Q: What is the target?

A: It is a type III effector protein from Ralstonia, or possibly one domain of it.

Q: The target sequence is: MKLTRTPPPSTSTAADAPAEPGTPSPSVGGKRPRPPGALADLSQAAMPNKRLRLSASDGSLRAGPEVKAPALQALIGTERAADLDVRFGSLQPVRTKDGDGIHDWEKDAEGRPLAHPCFIALQGGDAPPDWTDPEVRKAFNIDALKAGEKLYIWAASALGRVFIGEEEPAGQDPDSGKLRHRGHPLLVSGGQARICGEFHFNAETETLVVINKSGRYSRYEDRSEKQLEAVAGIIRAAVAPLQLKVGTKYRSNKAPEALVAPSLDPKHRKAPVD

The starting design, a 65-residue minibinder, is: MSERDKEEKAKAKALIEIFEAAERGEFDPADLKEILSNISEKKIREYFPDEELYEEFERFIKSID

A model of the two together, with the target as the first chain:
């Protein structure tokens, strides 16, 4: 059974409906995850007064422990946990150089990670999304992607769902003028993820190219081309009703063996304008 | 202690760990709801060591919509 990834919103015109539980097809019935005021509901729900007391010394999001492989394995079983690691890569925290690896414009006023307001969740074996549904097209607007008007990203979740949403513009850095975007962490609410990436459209071949490009989630040593192919297979099935060709472009991962720790690569400073 | 008892104890510990991670924004709440969908409410309640923590958990889960 799959949940459509929804930040805890209940209704929205654009951004905030929570995912409905159950077994929605990858079409997700058009419900979009959206908090009312995006992170307000998640912040309220995620941070009871008791939890605020527990974290007062470190308003930072990424200082605490992460879900460990044994915990997930205990709940979903050894076979499924191992299959997810092989198929989609290990579940890993957001990569960081100097802190939590999440930009200020990817956080709410309380410093908690934003959740993506409008995405679809795909699972292998599910029926394709209903591409006549305007909520599906809003979450993954293939025409806007082809036109270069919007950027789209994807992430494999802890349970092997493939989330797709816009890499949303977030204004400009007031000092440098660089454009800001809200990236992969939003697709997993600032949490851990498996292999992640983005899309390019090759107009010459009329092909949607799935690429494992994510500075924060795809630099881990265990990422592989087969994992990208598994994600692309899920996406290919999802867009099959559109008769859209889907290809892959694999980027080799160069993560050091100690990369599970914070990013220490000086060449990859997280830019405030990113 | 039986093998089943050891498994149930491990599941209880894991559920609390994942719940606390989700509260900190370190685990996807939608994935948590999917995990819970495969566990009965009675069993979930048995995994929590006290009523206060269970009530906090229940409020969090209801808010994920």
């Amino acid at each position: 059974m799959k949940l459509t990834r929804t930040p805890p919103p209940s209704t929205s015109t654009a951004a905030d409906a929570p995912a409905e539980p159950g077994t929605p097809s990858p079409s997700v019935g058009g419900k979009r995850p959206r908090p009312p005021g995006a992170l307000a509901d998640l912040s309220q729900a995620a941070m009871p007064n008791k939890r605020l007391r527990l974290s007062a010394s470190d308003g930072s999001l990424r200082a605490g422990p992460e879900v460990k492989a044994p915990a997930l394995q205990a709940l979903i079983g050894t076979e499924r946990a191992a299959d997810l690691d092989v198929r989609f890569g290990s579940l890993q925290p957001v990569r960081t150089k100097d802190g939590d690896g999440i930009h200020d414009w990817e956080k709410d006023a309380e410093g908690r990670p934003l959740a993506h307001p409008c995405f679809i969740a795909l699972q292998g074996g599910d029926a394709p999304p209903d591409w006549t549904d305007p909520e599906v097209r809003k979450a993954f607007n293939i025409d806007a992607l082809k036109a270069g008007e919007k950027l789209y990203i994807w992430a494999a979740s802890a349970l092997g769902r493939v989330f797709i949403g816009e890499e949303e513009p977030a204004g400009q850095d007031p000092d440098s003028g660089k454009l800001r975007h809200r990236g992969h962490p939003l697709l997993v609410s600032g949490g851990q993820a498996r292999i992640c990436g983005e899309f390019h459209f090759n107009a010459e071949t009329e092909t949607l190219v799935v690429i494992n490009k994510s500075g924060r989630y795809s630099r881990y040593e265990d990422r592989s081309e087969k994992q990208l192919e598994a994600v692309a297979g899920i996406i290919r099935a999802a867009v099959a009703p559109l008769q859209l060709k889907v290809g892959t472009k694999y980027r080799s991962n160069k993560a050091p063996e100690a990369l599970v720790a914070p990013s220490l690569d000086p060449k990859h400073r997280k830019a405030p304008v990113d | 202690m039986s093998e089943r008892d050891k498994e149930e104890k491990a599941k209880a510990k894991a559920l609390i760990e994942i719940f606390e991670a989700a509260e900190r924004g370190e685990f996807d709440p939608a994935d948590l709801k999917e995990i819970l969908s495969n566990i009965s409410e009675k069993k979930i309640r048995e995994y929590f060591p006290d009523e206060e923590l269970y009530e906090e958990f229940e409020r969090f889960i209801k808010s994920i919509d």

Where does it sit?

A: It lies across the target's helical residues A71 and L75 and the neighbouring stretch from S157 to F163. The structures and outcomes discussed here come from a structural model, so they are plausible predictions that no experiment has checked.

Q: The first candidate is A22→Q + D31→T. What do those positions touch?

A: A22, in helix 1, has no lasting contact. D31, in helix 2, hydrogen-bonds to the target's S157 and the backbone of A158 and L159, rests against L159, and forms a salt bridge with R161. The candidate ranks far lower and has no reliable placement. Losing the carboxylate is a likely cause, though the substitutions cannot be separated. The starting design remains the parent sequence, the basis for further substitutions.

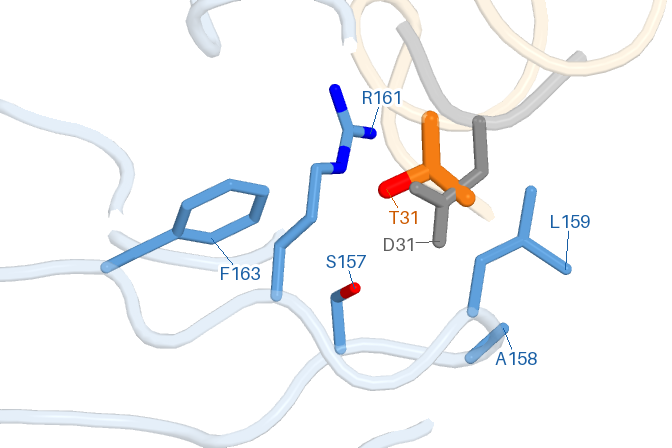
D31→T is overlaid on the earlier pose near target S157, A158, L159 and R161, with the old side chain gray, the new one orange and target residues blue. Only one of the repeated predictions is pictured each time, with dashes for its possible hydrogen bonds; a bond that most other predictions lack is treated as absent in the text.

Q: What about D28→N + F60→Y?

A: Loop residue D28 lies against the target's F163, while F60 in helix 4 makes no regular contact. The modelled interaction gets stronger, and both are kept. The binder shifts, N28 still meets F163, and Y60 stays clear. A neutral amide may suit an aromatic neighbour better, but either substitution could be responsible.

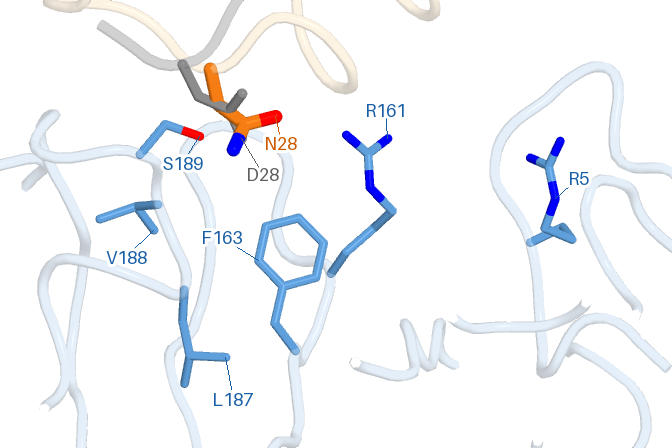
D28→N is shown near target R161, F163 and V188.

Q: And E23→M, in helix 1?

A: E23 pairs with the target's R51 in the starting design, but has no stable partner in the current pose. This candidate ranks higher and becomes the parent sequence. M23 only grazes R51 as the binder shifts, too little to explain the gain.

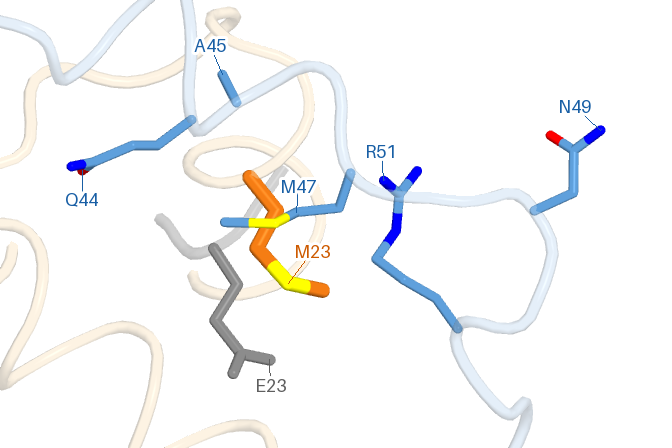
E23→M is shown near target M47, N49 and R51.

Q: How does E34→L fare?

A: E34, in helix 2, forms salt bridges with the target's R80 and R161 and leans on L159 and R161. The modelled interaction gets weaker, so E34 stays. Leucine keeps the packing, and the shifted binder adds contacts with target V188, S189 and F163. These apparently cannot replace the lost charge pairing.

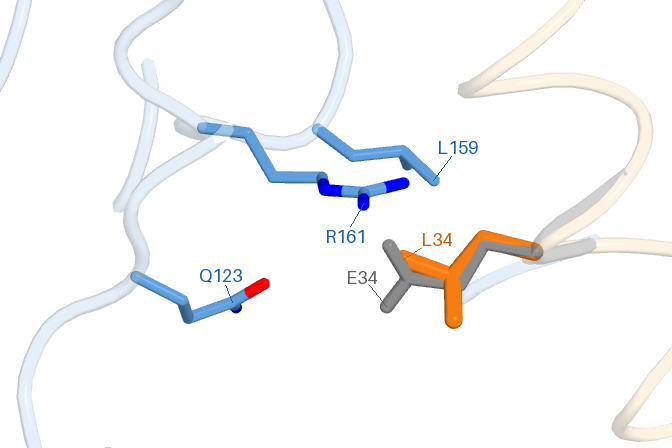
E34→L is shown near target Q123, L159 and R161.

Q: What does E52→D do?

A: E52, in helix 4, has no consistent target contact. The ranking is essentially unchanged, and the parent sequence stands. The pose shifts, but the shorter acid finds no partner either.

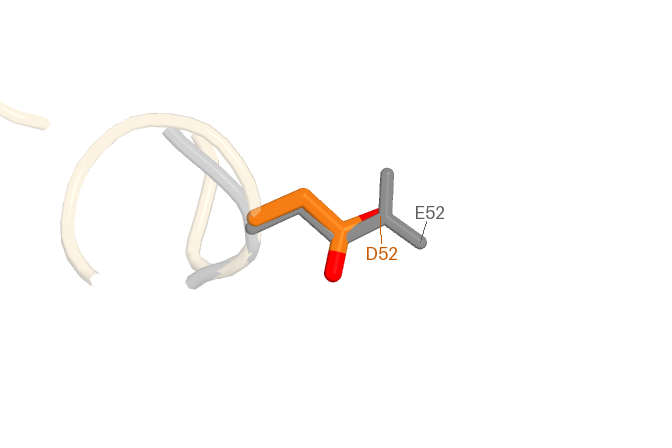
E52→D is shown with no target residue close enough to draw.

Q: What about reversing a charge with E26→K?

A: Loop residue E26 brushes the target's A63, G191 and Q192. The modelled interaction strengthens, and K26 is carried forward. In a shifted pose it hydrogen-bonds to the backbone of target R62, while binder A30 settles against target R161. Lysine's amine can donate to a backbone carbonyl, which glutamate cannot, and that may help.

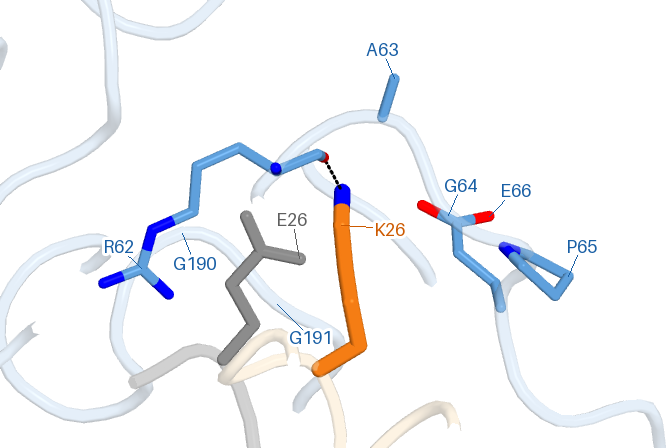
E26→K is shown near target R62, A63 and G191.

Q: And I18→R?

A: I18, in helix 1, packs against the target's V67, L72 and L75. The candidate ranks lower and is dropped. The binder adopts a different pose, with R18 reaching only V67. A long, charged side chain probably fits this hydrophobic patch poorly.

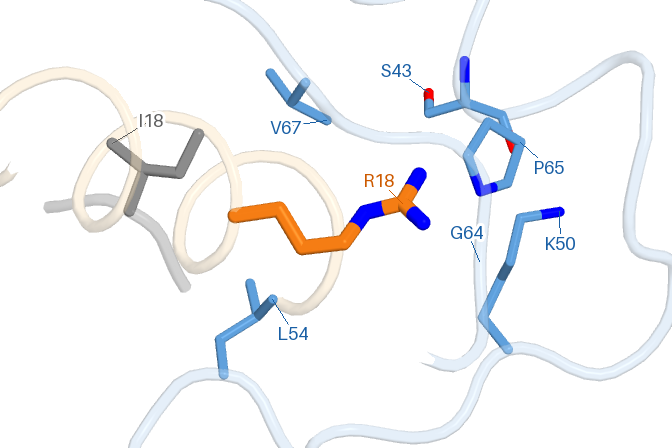
I18→R is shown near target L54, P65 and V67.

Q: What happens with G25→S + D31→N?

A: Loop residue G25 lightly touches the target's R62, V188, S189 and G191, and D31 holds its hydrogen bonds and salt bridge. The modelled interaction gets far weaker, and neither is kept. S25 makes a backbone hydrogen bond with target G191, but N31 merely rests on A158 and L159, its polar bonds gone. The shifted binder also gains contact with target A71 while losing L72 and the packing of its A30 on R161. Both candidates lacking D31 fall sharply, which suggests the charge matters, although each carries a second substitution.

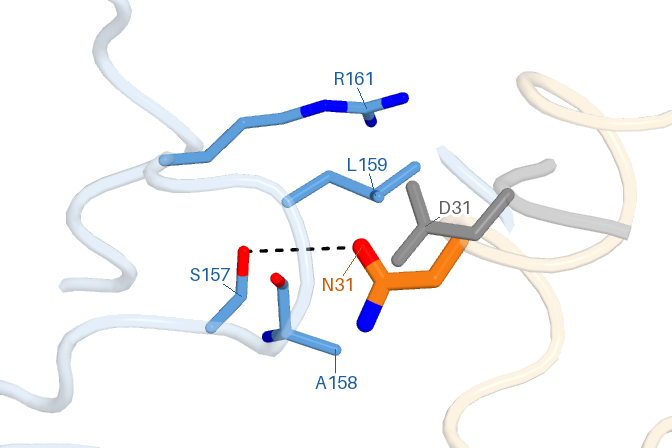
D31→N is shown near target S157, A158, L159 and R161.

Q: How about S63→K, in helix 4?

A: S63 skims the target's E20 and P21. The candidate ranks about level, so S63 remains. K63 finds no lasting partner, and binder F27 slips off target L72 at no evident cost.

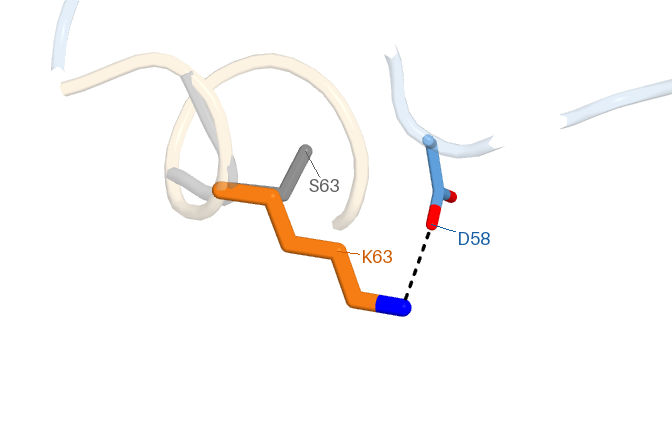
S63→K is shown near target D58.

Q: What comes of A14→G?

A: A14, in helix 1, sits against the target's A71 and L75. The result ranks higher and becomes the parent sequence. G14 hardly touches those residues, and binder F27 leaves target L72, but the backbone of binder G25 now hydrogen-bonds to target S189. Glycine usually destabilizes a helix, yet removing the methyl may let this one settle more favorably.

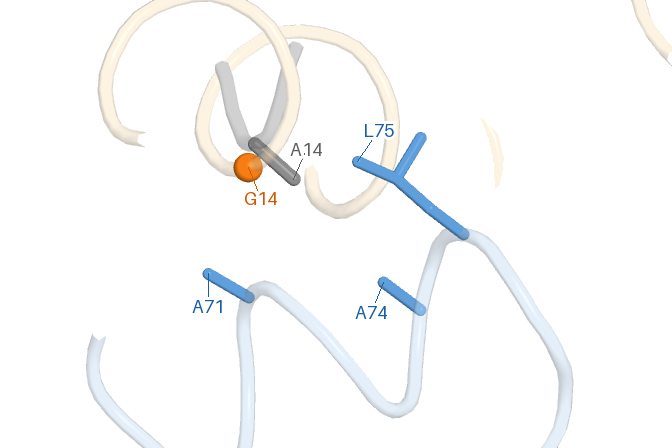
A14→G is shown near target A71, A74 and L75.

Q: And A30→I, in helix 2?

A: A30 packs against the target's R161 and hydrogen-bonds to it through its own backbone. The modelled interaction holds about steady, and A30 is retained. Isoleucine meets target F119 and F163 instead, perhaps an even trade.

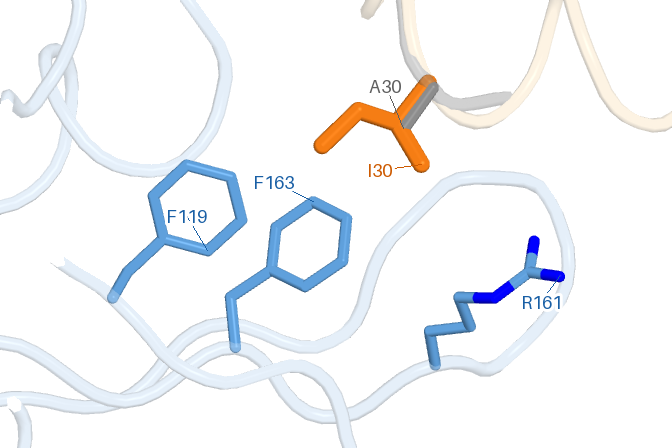
A30→I is shown near target F119, R161 and F163.

Q: What does L15→F change?

A: L15, in helix 1, rests on the target's L75. The modelled interaction weakens, so leucine stays. F15 still meets L75, and binder E17 gains target K68, but G25 loses its bond to target S189. The bulkier ring may push the binder out of register.

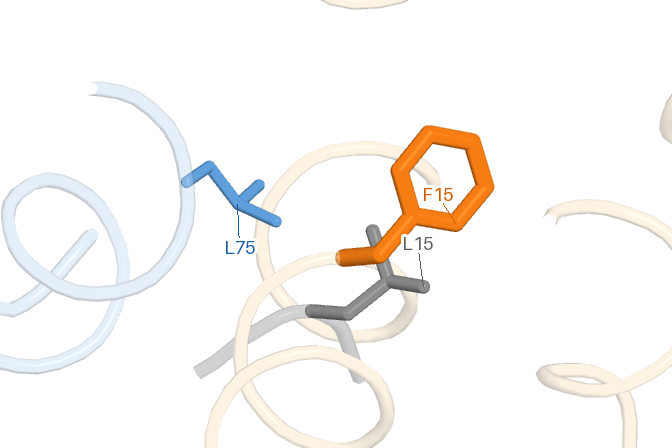
L15→F is shown beside target L75.

Q: How does A21→V turn out?

A: A21, in helix 1, only just reaches the target's P65 and V67. This candidate ranks higher, and V21 joins the parent sequence. Valine packs against target P65, E66 and V67, probably filling space that alanine leaves open. With the shift, binder E17 and K26 meet target K68 and G190 respectively, while I18 leaves target L72.

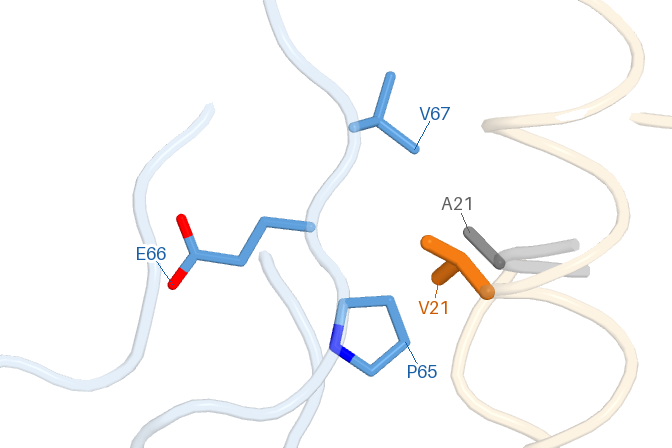
A21→V is shown near target P65, E66 and V67.

Q: What about I18→K + I64→W?

A: I18 now lies on the target's V67 and L75, and I64 in helix 4 has no regular contact. The pair ranks far lower and is discarded. The pose is different, K18 retains only V67, and W64 finds no partner. The resemblance to I18→R points to charge at position 18, though tryptophan may contribute.

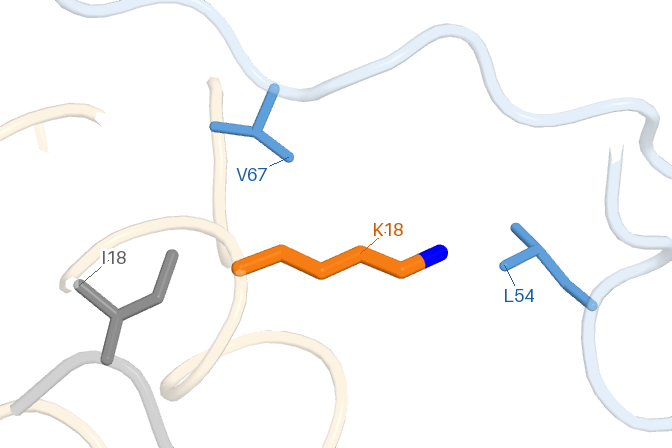
I18→K is shown near target L54 and V67.

Q: And D65→Q, at the binder's C-terminus?

A: D65 has no stable contact. The ranking hardly moves, and the parent sequence stands. Q65 touches target R34 while binder L53 leaves target R53, changes that may offset each other.

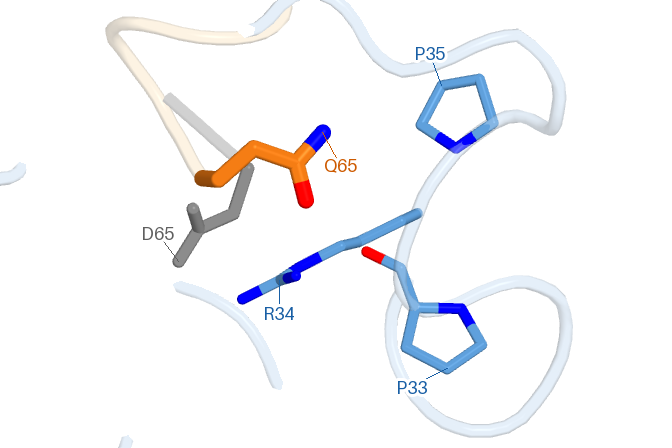
D65→Q is shown near target P33, R34 and P35.

Q: What does R59→E do?

A: R59, in helix 4, makes no consistent contact. The modelled interaction is about the same, so R59 stays. E59 has no partner either, and binder L53 again leaves target R53, suggesting that contact matters little.

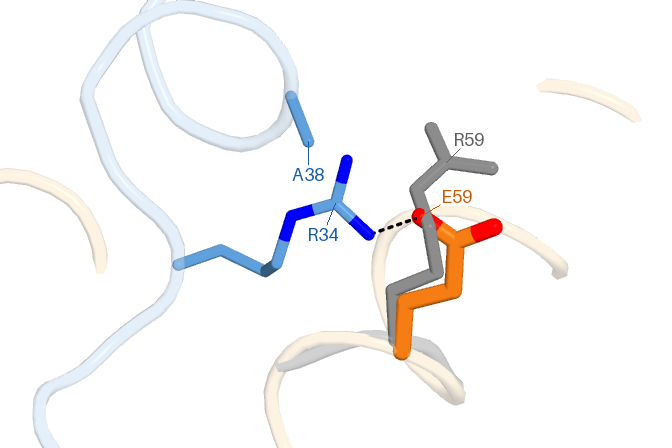
R59→E is shown near target R34 and A38.

Q: Which design ranks highest overall?

A: It carries A14→G + A21→V + E23→M + E26→K + D28→N + F60→Y, and its sequence is: MSERDKEEKAKAKGLIEIFEVAMRGKFNPADLKEILSNISEKKIREYFPDEELYEEFERYIKSID

It ranks far higher than the start, with a confidently predicted interface. In this pose, M23 packs against target L54, and K26 against target G190 and G191.

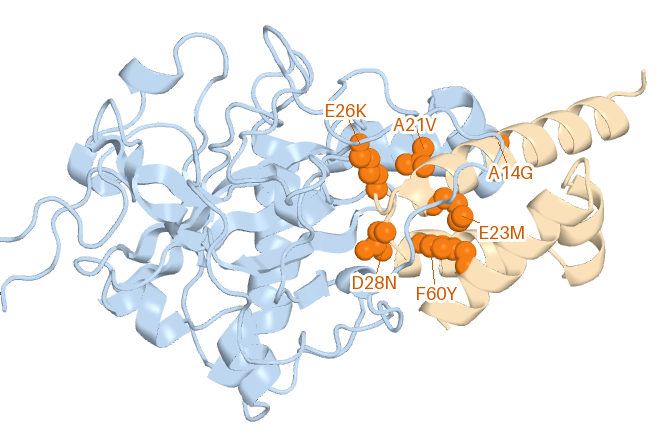
The final complex shows the target in pale blue and the binder in pale orange, with side chains that differ from the start as orange spheres.

Q: What does this target want from a binder?

A: The predictions favor an acidic anchor beside a hydrophobic face. The anchor is binder D31, bonded to the target's S157–L159 stretch and R161, together with E34, paired with target R80 and R161. The face uses aliphatic L15, I18 and I35 around target L75, valine at 21 against target P65–V67, and aromatic F27 on target V67 and A158, though F27 and I35 are never varied.

They also favor glycine at binder position 14, methionine at 23 and lysine at 26, with the G25 backbone near target S189. N28 and Y60 are supported only as a pair. They disfavor removing the acid at 34 and probably at 31, placing a positive charge at 18, and putting phenylalanine at 15. The substitutions at 30, 52, 59, 63 and 65 make little predicted difference.